A largely helical surface where aromatic and aliphatic side chains lie among polar ones poses a chemical problem: how to cover the oily parts without stranding groups that need water or a hydrogen bond. The target here is a bacterial DNA alkylation repair protein, or possibly one domain of it, and its partner is a 77-residue minibinder. All structures and binding effects described here are computed predictions rather than measurements.

Target: MQLEEVMQQLEKYGTEQNRKTFKNHGAKEPLFGVSFANLKLLKKKIKKNHDLANSLWETKNMDAMTLATMILDPKKLTSEQLNRWVQQVDYY

Starting binder: MSEAERRRAYDKIELFGLKTALYEYAPYARGERGEELRRLLRRAERLINEFDENNPPPFEEIDRIFERIEEIIEELQ

Predicted complex (target, then binder):
Amino acid sequence: MQLEEVMQQLEKYGTEQNRKTFKNHGAKEPLFGVSFANLKLLKKKIKKNHDLANSLWETKNMDAMTLATMILDPKKLTSEQLNRWVQQVDYY
Amino acid sequence: MSEAERRRAYDKIELFGLKTALYEYAPYARGERGEELRRLLRRAERLINEFDENNPPPFEEIDRIFERIEEIIEELQ
Repeated sequence: MQLEEVMQQLEKYGTEQNRKTFKNHGAKEPLFGVSFANLKLLKKKIKKNHDLANSLWETKNMDAMTLATMILDPKKLTSEQLNRWVQQVDYY
Repeated sequence: MSEAERRRAYDKIELFGLKTALYEYAPYARGERGEELRRLLRRAERLINEFDENNPPPFEEIDRIFERIEEIIEELQ
């Protein structure tokens, strides 16, 4: 799957109820409000795809960043990438 | 970066995804039928927040807890 298709599916899965819940716990825009169950469905379709994980993370969308952590390939993570992503995670 | 530092950084990234699930599940734990959900959520939150650099997070246990939570939520619907 390509980044644009994944982002379209994330938007389709999003709900206003989840957007409100996530924002109440500190989530920031942009986000669609995708349930963890639907993220797991996308994880099963995508499996491991490190290039797509990088693209999803760079969108800065909360749902896309969560999916990126689920499909990344640990063997392809560089130390520079780990440091950068950890700093961004600590922000949230 | 040392091997220990890499492991801790990776665990933090993996825990990030699990934390968002906690927030999604919390509303279902309100009310009289949410007693089991509240217990499961408290346990998952404790396991996630008590992450120790000397010990890996118990990801398998956290996953089982979330699977049980999702089963209960589906039964409520």

Each mutant is built on, and compared with, the best design so far, called the template. Edited residues belong to the binder, and the residues they contact belong to the target.

## Mutant 1

In the starting binder, R6 hydrogen-bonds to the L77 backbone and rests on L82, K12 forms a salt bridge with D90, and A21 touches F36. Is the predicted effect of R6L+K12I+A21E on affinity positive, negative, or null?

Strongly negative. No reliable bound structure emerges. Removing two polar links and placing a charge beside the target's F36 could each contribute.

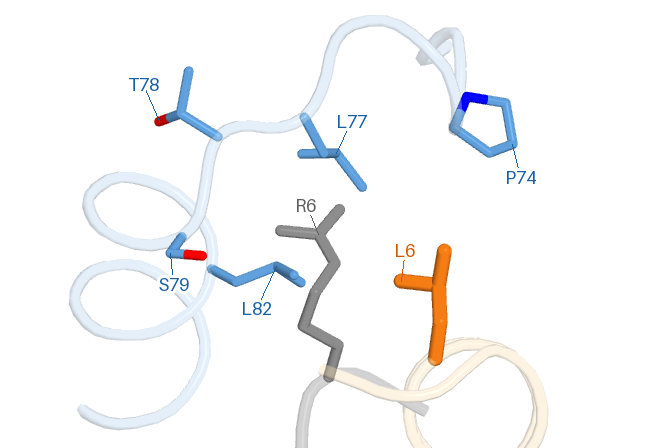
R6L overlaid on the earlier pose near target L77, S79 and L82, with the old side chain gray, the new one orange and target residues blue. Dashes in these pictures mark polar contacts in a single prediction; a bond that most other predictions lack is treated as absent in the text.

## Mutant 2

Binder K12 pairs with D90, and Y23, in a loop, lies against H25. What is K12R+Y23F predicted to do to the interaction?

It tightens it, and this mutant becomes the template. R12 keeps the salt bridge, while F23 touches Y92 as well as H25. Shedding the hydroxyl may suit these aromatic neighbors, though either edit could be responsible.

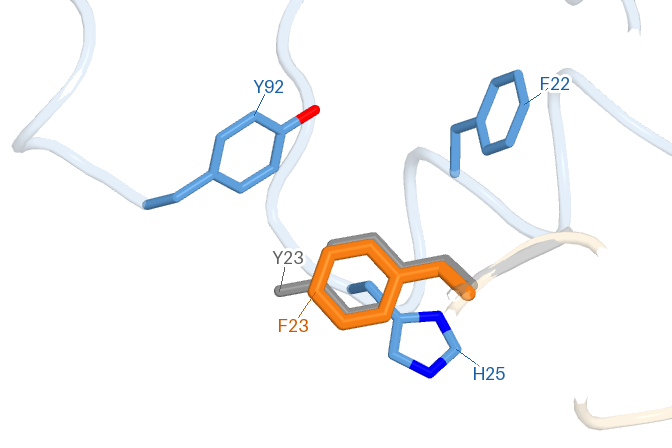
Y23F with target F22, H25 and Y92.

## Mutant 3

Y10, in the binder's first helix, sits against L72, P74 and L77; loop residue N55 has no lasting contact. Does Y10F+N55D improve predicted binding?

No, it is a regression. F10 keeps P74 and L77 but loses L72, and binder E70 loses its salt bridge to target K40. D55 stays off the interface, so any effect it has is presumably indirect.

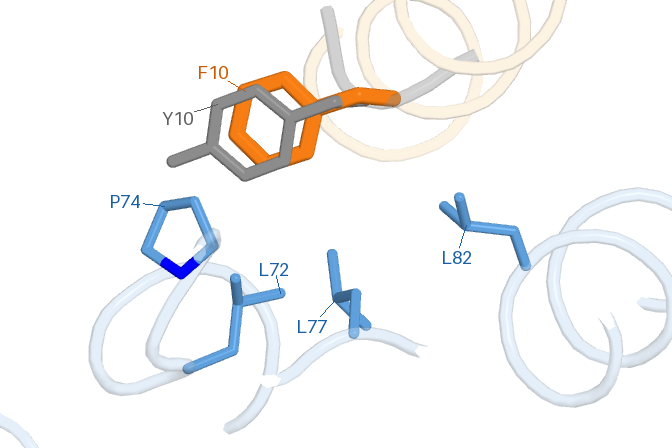
Y10F with target L72, P74, L77 and L82.

## Mutant 4

Binder I13 nestles among T69, L82, W85 and V86. E24 touches F22 and S35 and hydrogen-bonds to the F36 backbone. What is the predicted binding consequence of I13L+E24K?

Decline, and a steep one, with no dependable pose. Lysine cannot accept a hydrogen bond as glutamate can, and leucine's different branching may fit poorly.

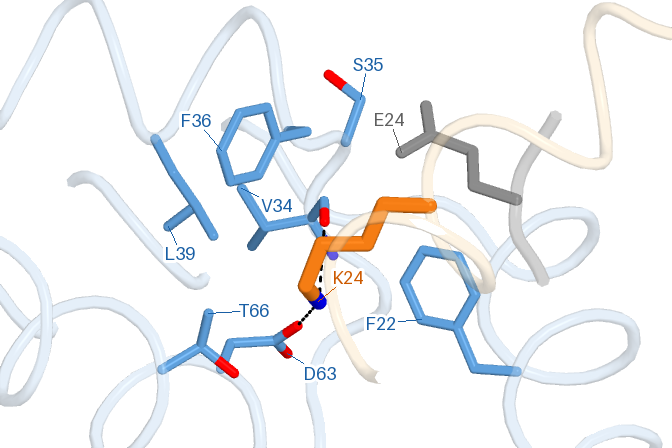
E24K with target F22, S35 and F36.

## Mutant 5

Again, I13 occupies its mostly nonpolar pocket and E24 bonds to the target's F36 backbone. How is predicted binding affected by I13Q+E24I?

Very negatively; the pose is again uncertain. Glutamine brings a polar amide to oily surroundings, and isoleucine offers no side-chain hydrogen bond. Either could explain the loss.

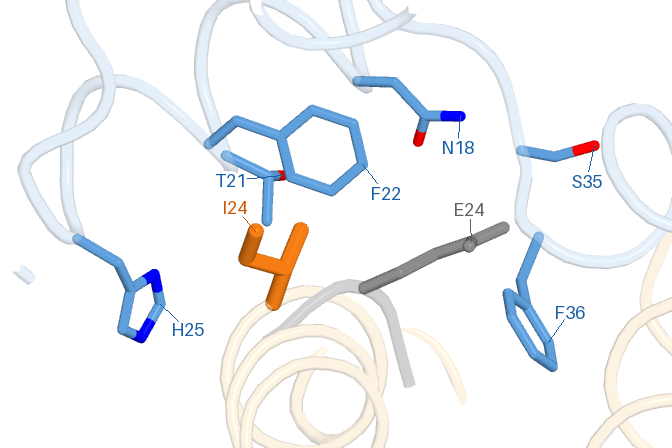
E24I overlaid on the earlier pose near target F22, S35 and F36.

## Mutant 6

Binder Y10 contacts L72, P74 and L77, while T20, in the same helix, touches Y92. Is the computed effect of Y10F+T20F positive, negative, or null?

Essentially null, so the template stays. F10 keeps the same neighbors, and F20 reaches F22, A27 and M62. The larger ring apparently fits, but the pair brings no net benefit.

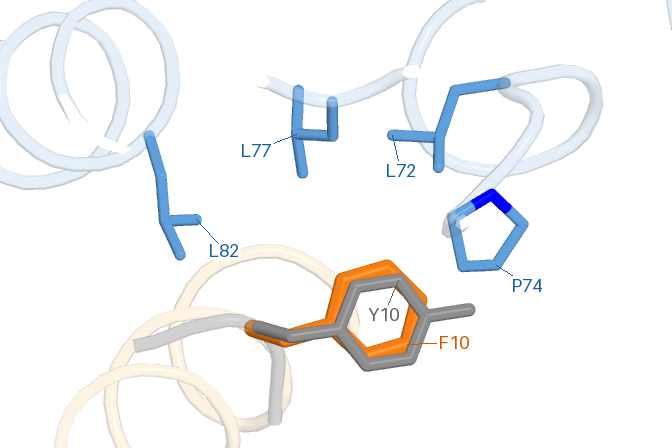
Y10F with target L72, P74, L77 and L82.

## Mutant 7

Beside binder Y10 and its L72, P74 and L77 patch, D11 has no persistent partner. What is Y10F+D11F expected to do to the interaction?

It tightens it, and both edits join the template. F10 holds the same patch, F11 makes no steady contact, and binder F16 gains target W57 and M62 while losing T66. Since Y10F has now accompanied three different outcomes, an indirect effect of D11F is plausible but unproven.

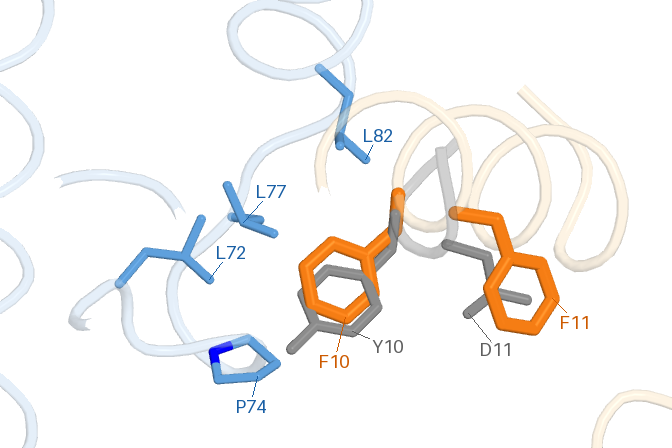
Y10F+D11F with target L72, P74, L77 and L82.

## Mutant 8

Binder T20 now only grazes F22, M62 and T66, and loop residue F51 is off the interface. Is T20F+F51E a predicted improvement?

No, a regression. F20 meets A27 and M62, and E51 stays out of contact. T20F is tolerated in mutant 6, so losing F51 may disturb the binder's own packing, although the templates also differ.

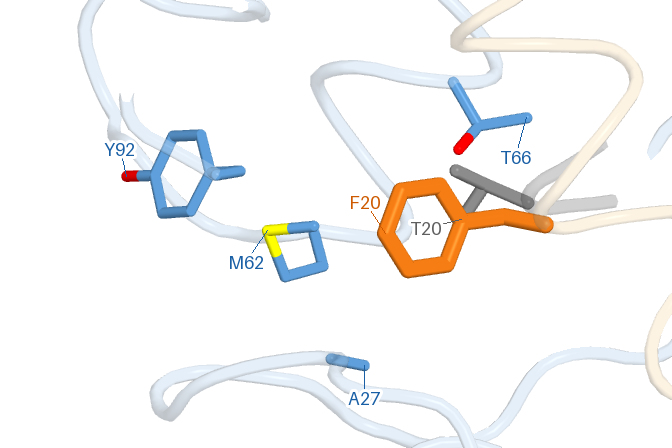
T20F with target A27, M62, T66 and Y92.

## Mutant 9

Binder F16 sits among W57, M62, M65, T69 and V89; F23 lies against F22, H25 and A27. What verdict describes the modelled binding consequence of F16H+F23I?

Decline. H16 hydrogen-bonds to T66 and the V89 backbone but leaves W57 and both methionines. I23 trades A27 for Y92, and binder P27 and Y28 lose their hold on target H25. The new polar bonds probably cannot repay the lost packing.

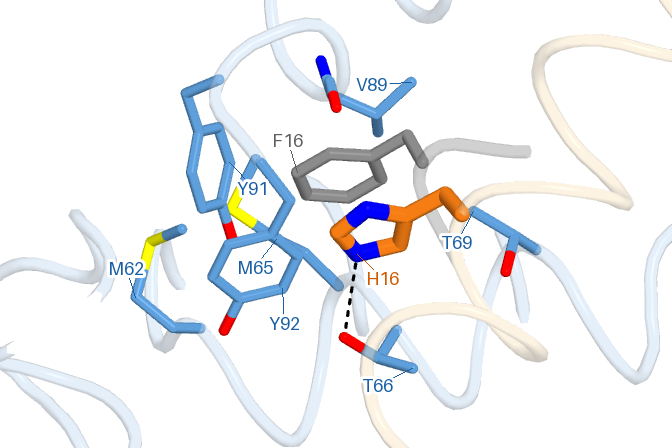
F16H with target M62, M65, T66, V89 and Y92.

## Mutant 10

Binder F10 covers L72, P74 and L77, and A21 touches F36. How does F10A+A21L affect predicted binding?

Negatively. A10 touches only P74 and K75, while L21 adds T66 to F36. Uncovering the target's leucines is a likely cost, though crowding at binder position 21 may also contribute.

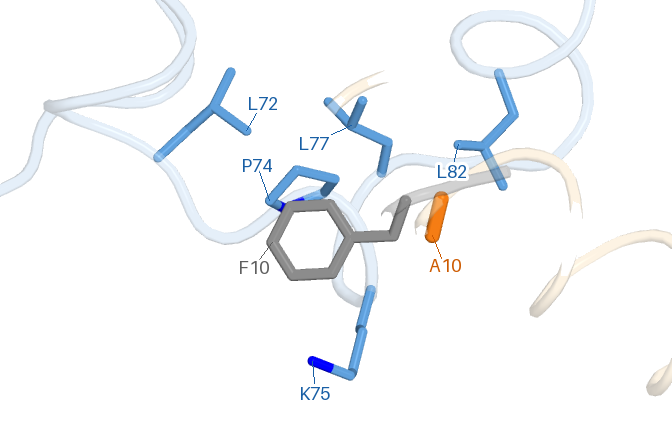
F10A with target L72, P74, K75 and L77.

## Mutant 11

Binder A21 rests on F36, and F23 on F22, H25 and A27. Is the expected effect of A21V+F23Y on affinity positive, negative, or null?

Negative. V21 keeps F36, Y23 loses A27, and binder Y28 loses its hydrogen bond to H25. This fits the preference for phenylalanine suggested by mutant 2, but valine's added bulk could also matter.

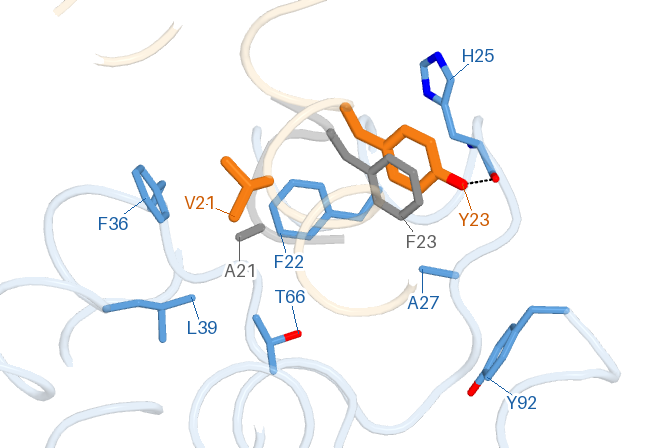
A21V+F23Y with target F22, H25, A27 and F36.

## Mutant 12

Binder F16 fills the pocket around W57, M62 and M65, and loop residue P27 leans on H25. What does F16W+P27R do to the modelled interaction?

It loosens it greatly. W16 keeps its pocket contacts and adds T66, but R27 has no stable partner, and binder Y28 no longer bonds to H25. Proline may hold the loop in shape, or tryptophan may be too large.

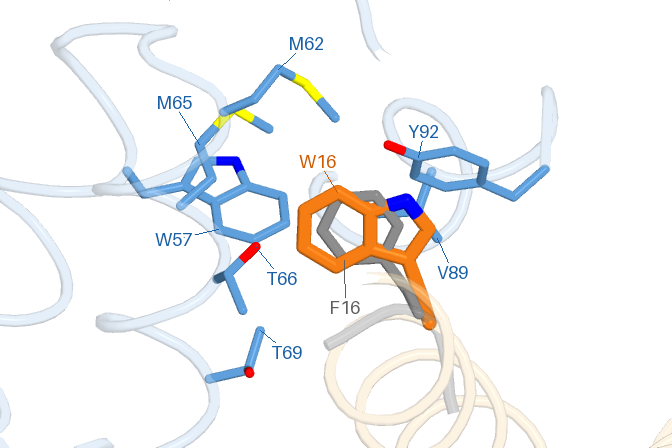
F16W with target W57, M62, M65, T66 and V89.

## Mutant 13

In this template, binder E24 hydrogen-bonds to N18 and touches S35; loop residues A26 and N54 have no steady contacts. Does E24D+A26E+N54S improve predicted binding?

Yes, and it becomes the template. D24 touches F22 and S35 and bonds to the F36 backbone, while binder T20 gains a hydrogen bond to T66. E26 and S54 remain off the interface. The shorter acid may seat the loop better, though no mutant tests it alone.

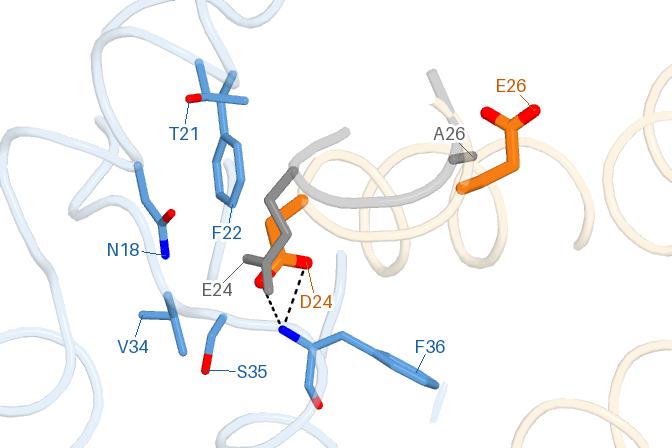
E24D+A26E with target N18, F22, S35 and F36.

## Mutant 14

Binder R12 lies against V86, and I13 against W85, V86 and V89. What is the predicted binding consequence of R12E+I13D?

Decline, and a severe one, with no trustworthy pose. Burying aspartate among nonpolar groups is probably costly, and E12 may repel the target's D90.

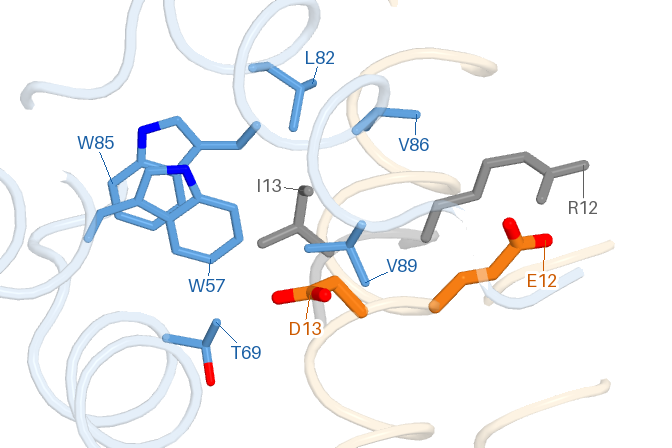
R12E+I13D with target L82, W85, V86 and V89.

## Mutant 15

Binder F16 contacts W57, M62, M65, T69, V89 and Y92. Y28, in the loop, touches T21 and hydrogen-bonds to H25. How is computed binding affected by F16L+Y28T?

Very negatively. L16 retains only V89, and T28 has no lasting contact. Both replacements seem too small to reach what the rings cover.

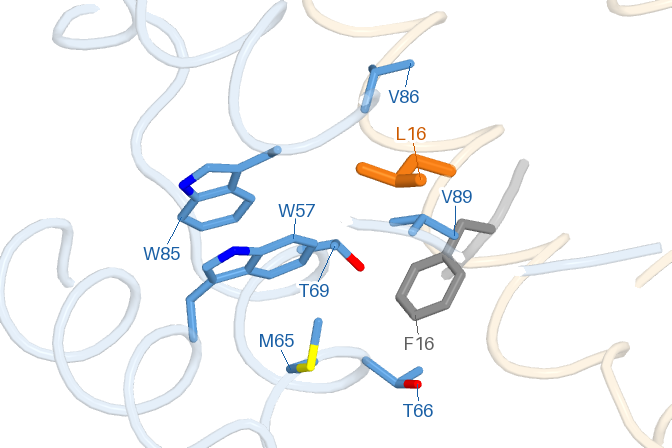
F16L with target W57, M65, T69 and V89.

## Mutant 16

Binder A21 meets F36, while F23 covers F22, H25 and A27. Is the predicted effect of A21I+F23N positive, negative, or null?

Strongly negative. I21 adds T66, but N23 keeps only H25. A small amide is probably a poor substitute for the ring, and every enlargement of A21 has accompanied a loss, though always alongside another edit.

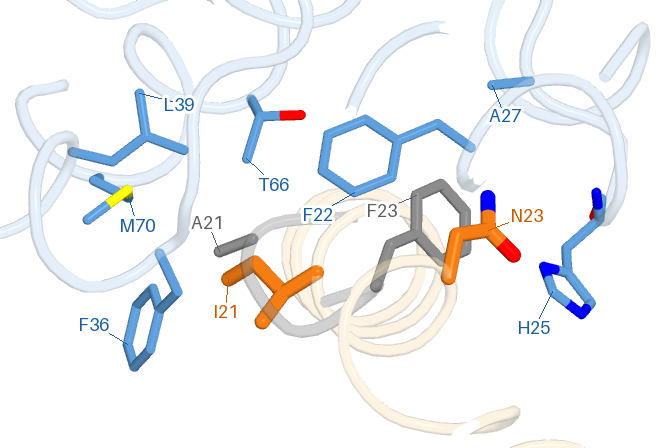
A21I+F23N with target F22, H25, A27, F36 and T66.

## Mutant 17

R38, in the binder's second helix, has no steady contact. I73, in the third, touches F36 and hydrogen-bonds to K40 through its own backbone. What is R38Q+I73V predicted to do to the interaction?

It loosens it greatly. V73 still touches F36 but lacks the K40 bond, Q38 stays out of contact, and binder Y28 lets go of T21 and H25. A shift in the binder's fold is possible, but the contacts do not fully explain so large a drop.

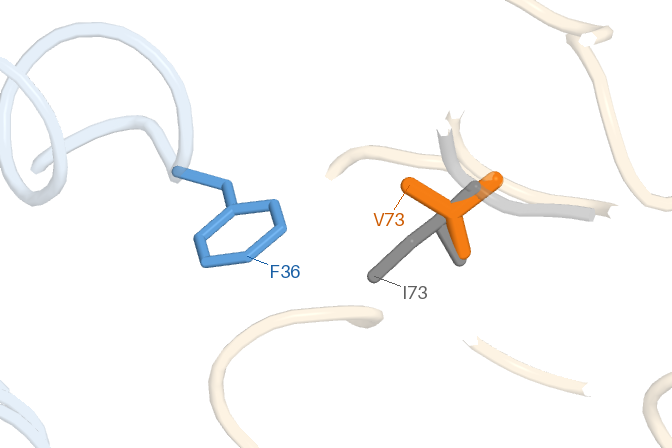
I73V beside target F36, with the old binder overlaid on the new pose.

## What the target wants

The best design is mutant 13, which carries Y10F+D11F+K12R+Y23F+E24D+A26E+N54S. It is predicted to bind far better than the starting binder, with a confidently modelled interface.

Final binder: MSEAERRRAFFRIELFGLKTALFDYEPYARGERGEELRRLLRRAERLINEFDESNPPPFEEIDRIFERIEEIIEELQ

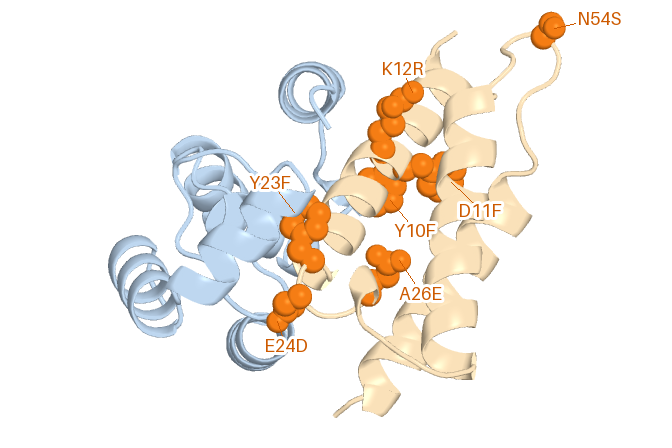
The final complex, with the target pale blue, the binder pale orange and side chains that differ from the start as orange spheres.

Because the edits come in groups, preferences at single positions are inferences. Along the binder's first helix, the predictions favor nonpolar packing: an aromatic ring at 10 against target P74 and L77, isoleucine at 13 against W85, V86 and V89, and phenylalanine at 16 among W57, M62 and M65. A small A21 and, from the third helix, I73 cover the target's F36.

Around this core they favor binder R6 bonding to L77 and S79, a basic residue at 12, and T20 bonding to T66. The binder's loop does best with F23 against target F22, H25 and A27, a short acid at 24 for the F36 backbone, and P27 and Y28 holding H25.

The predictions argue against polar residues at binder position 13, smaller or more polar replacements for the rings at 10, 16, 23 and 28, extra bulk at 21, and losing the acid at 24. Positions off the interface also deserve care, since edits there accompany both predicted gains and losses.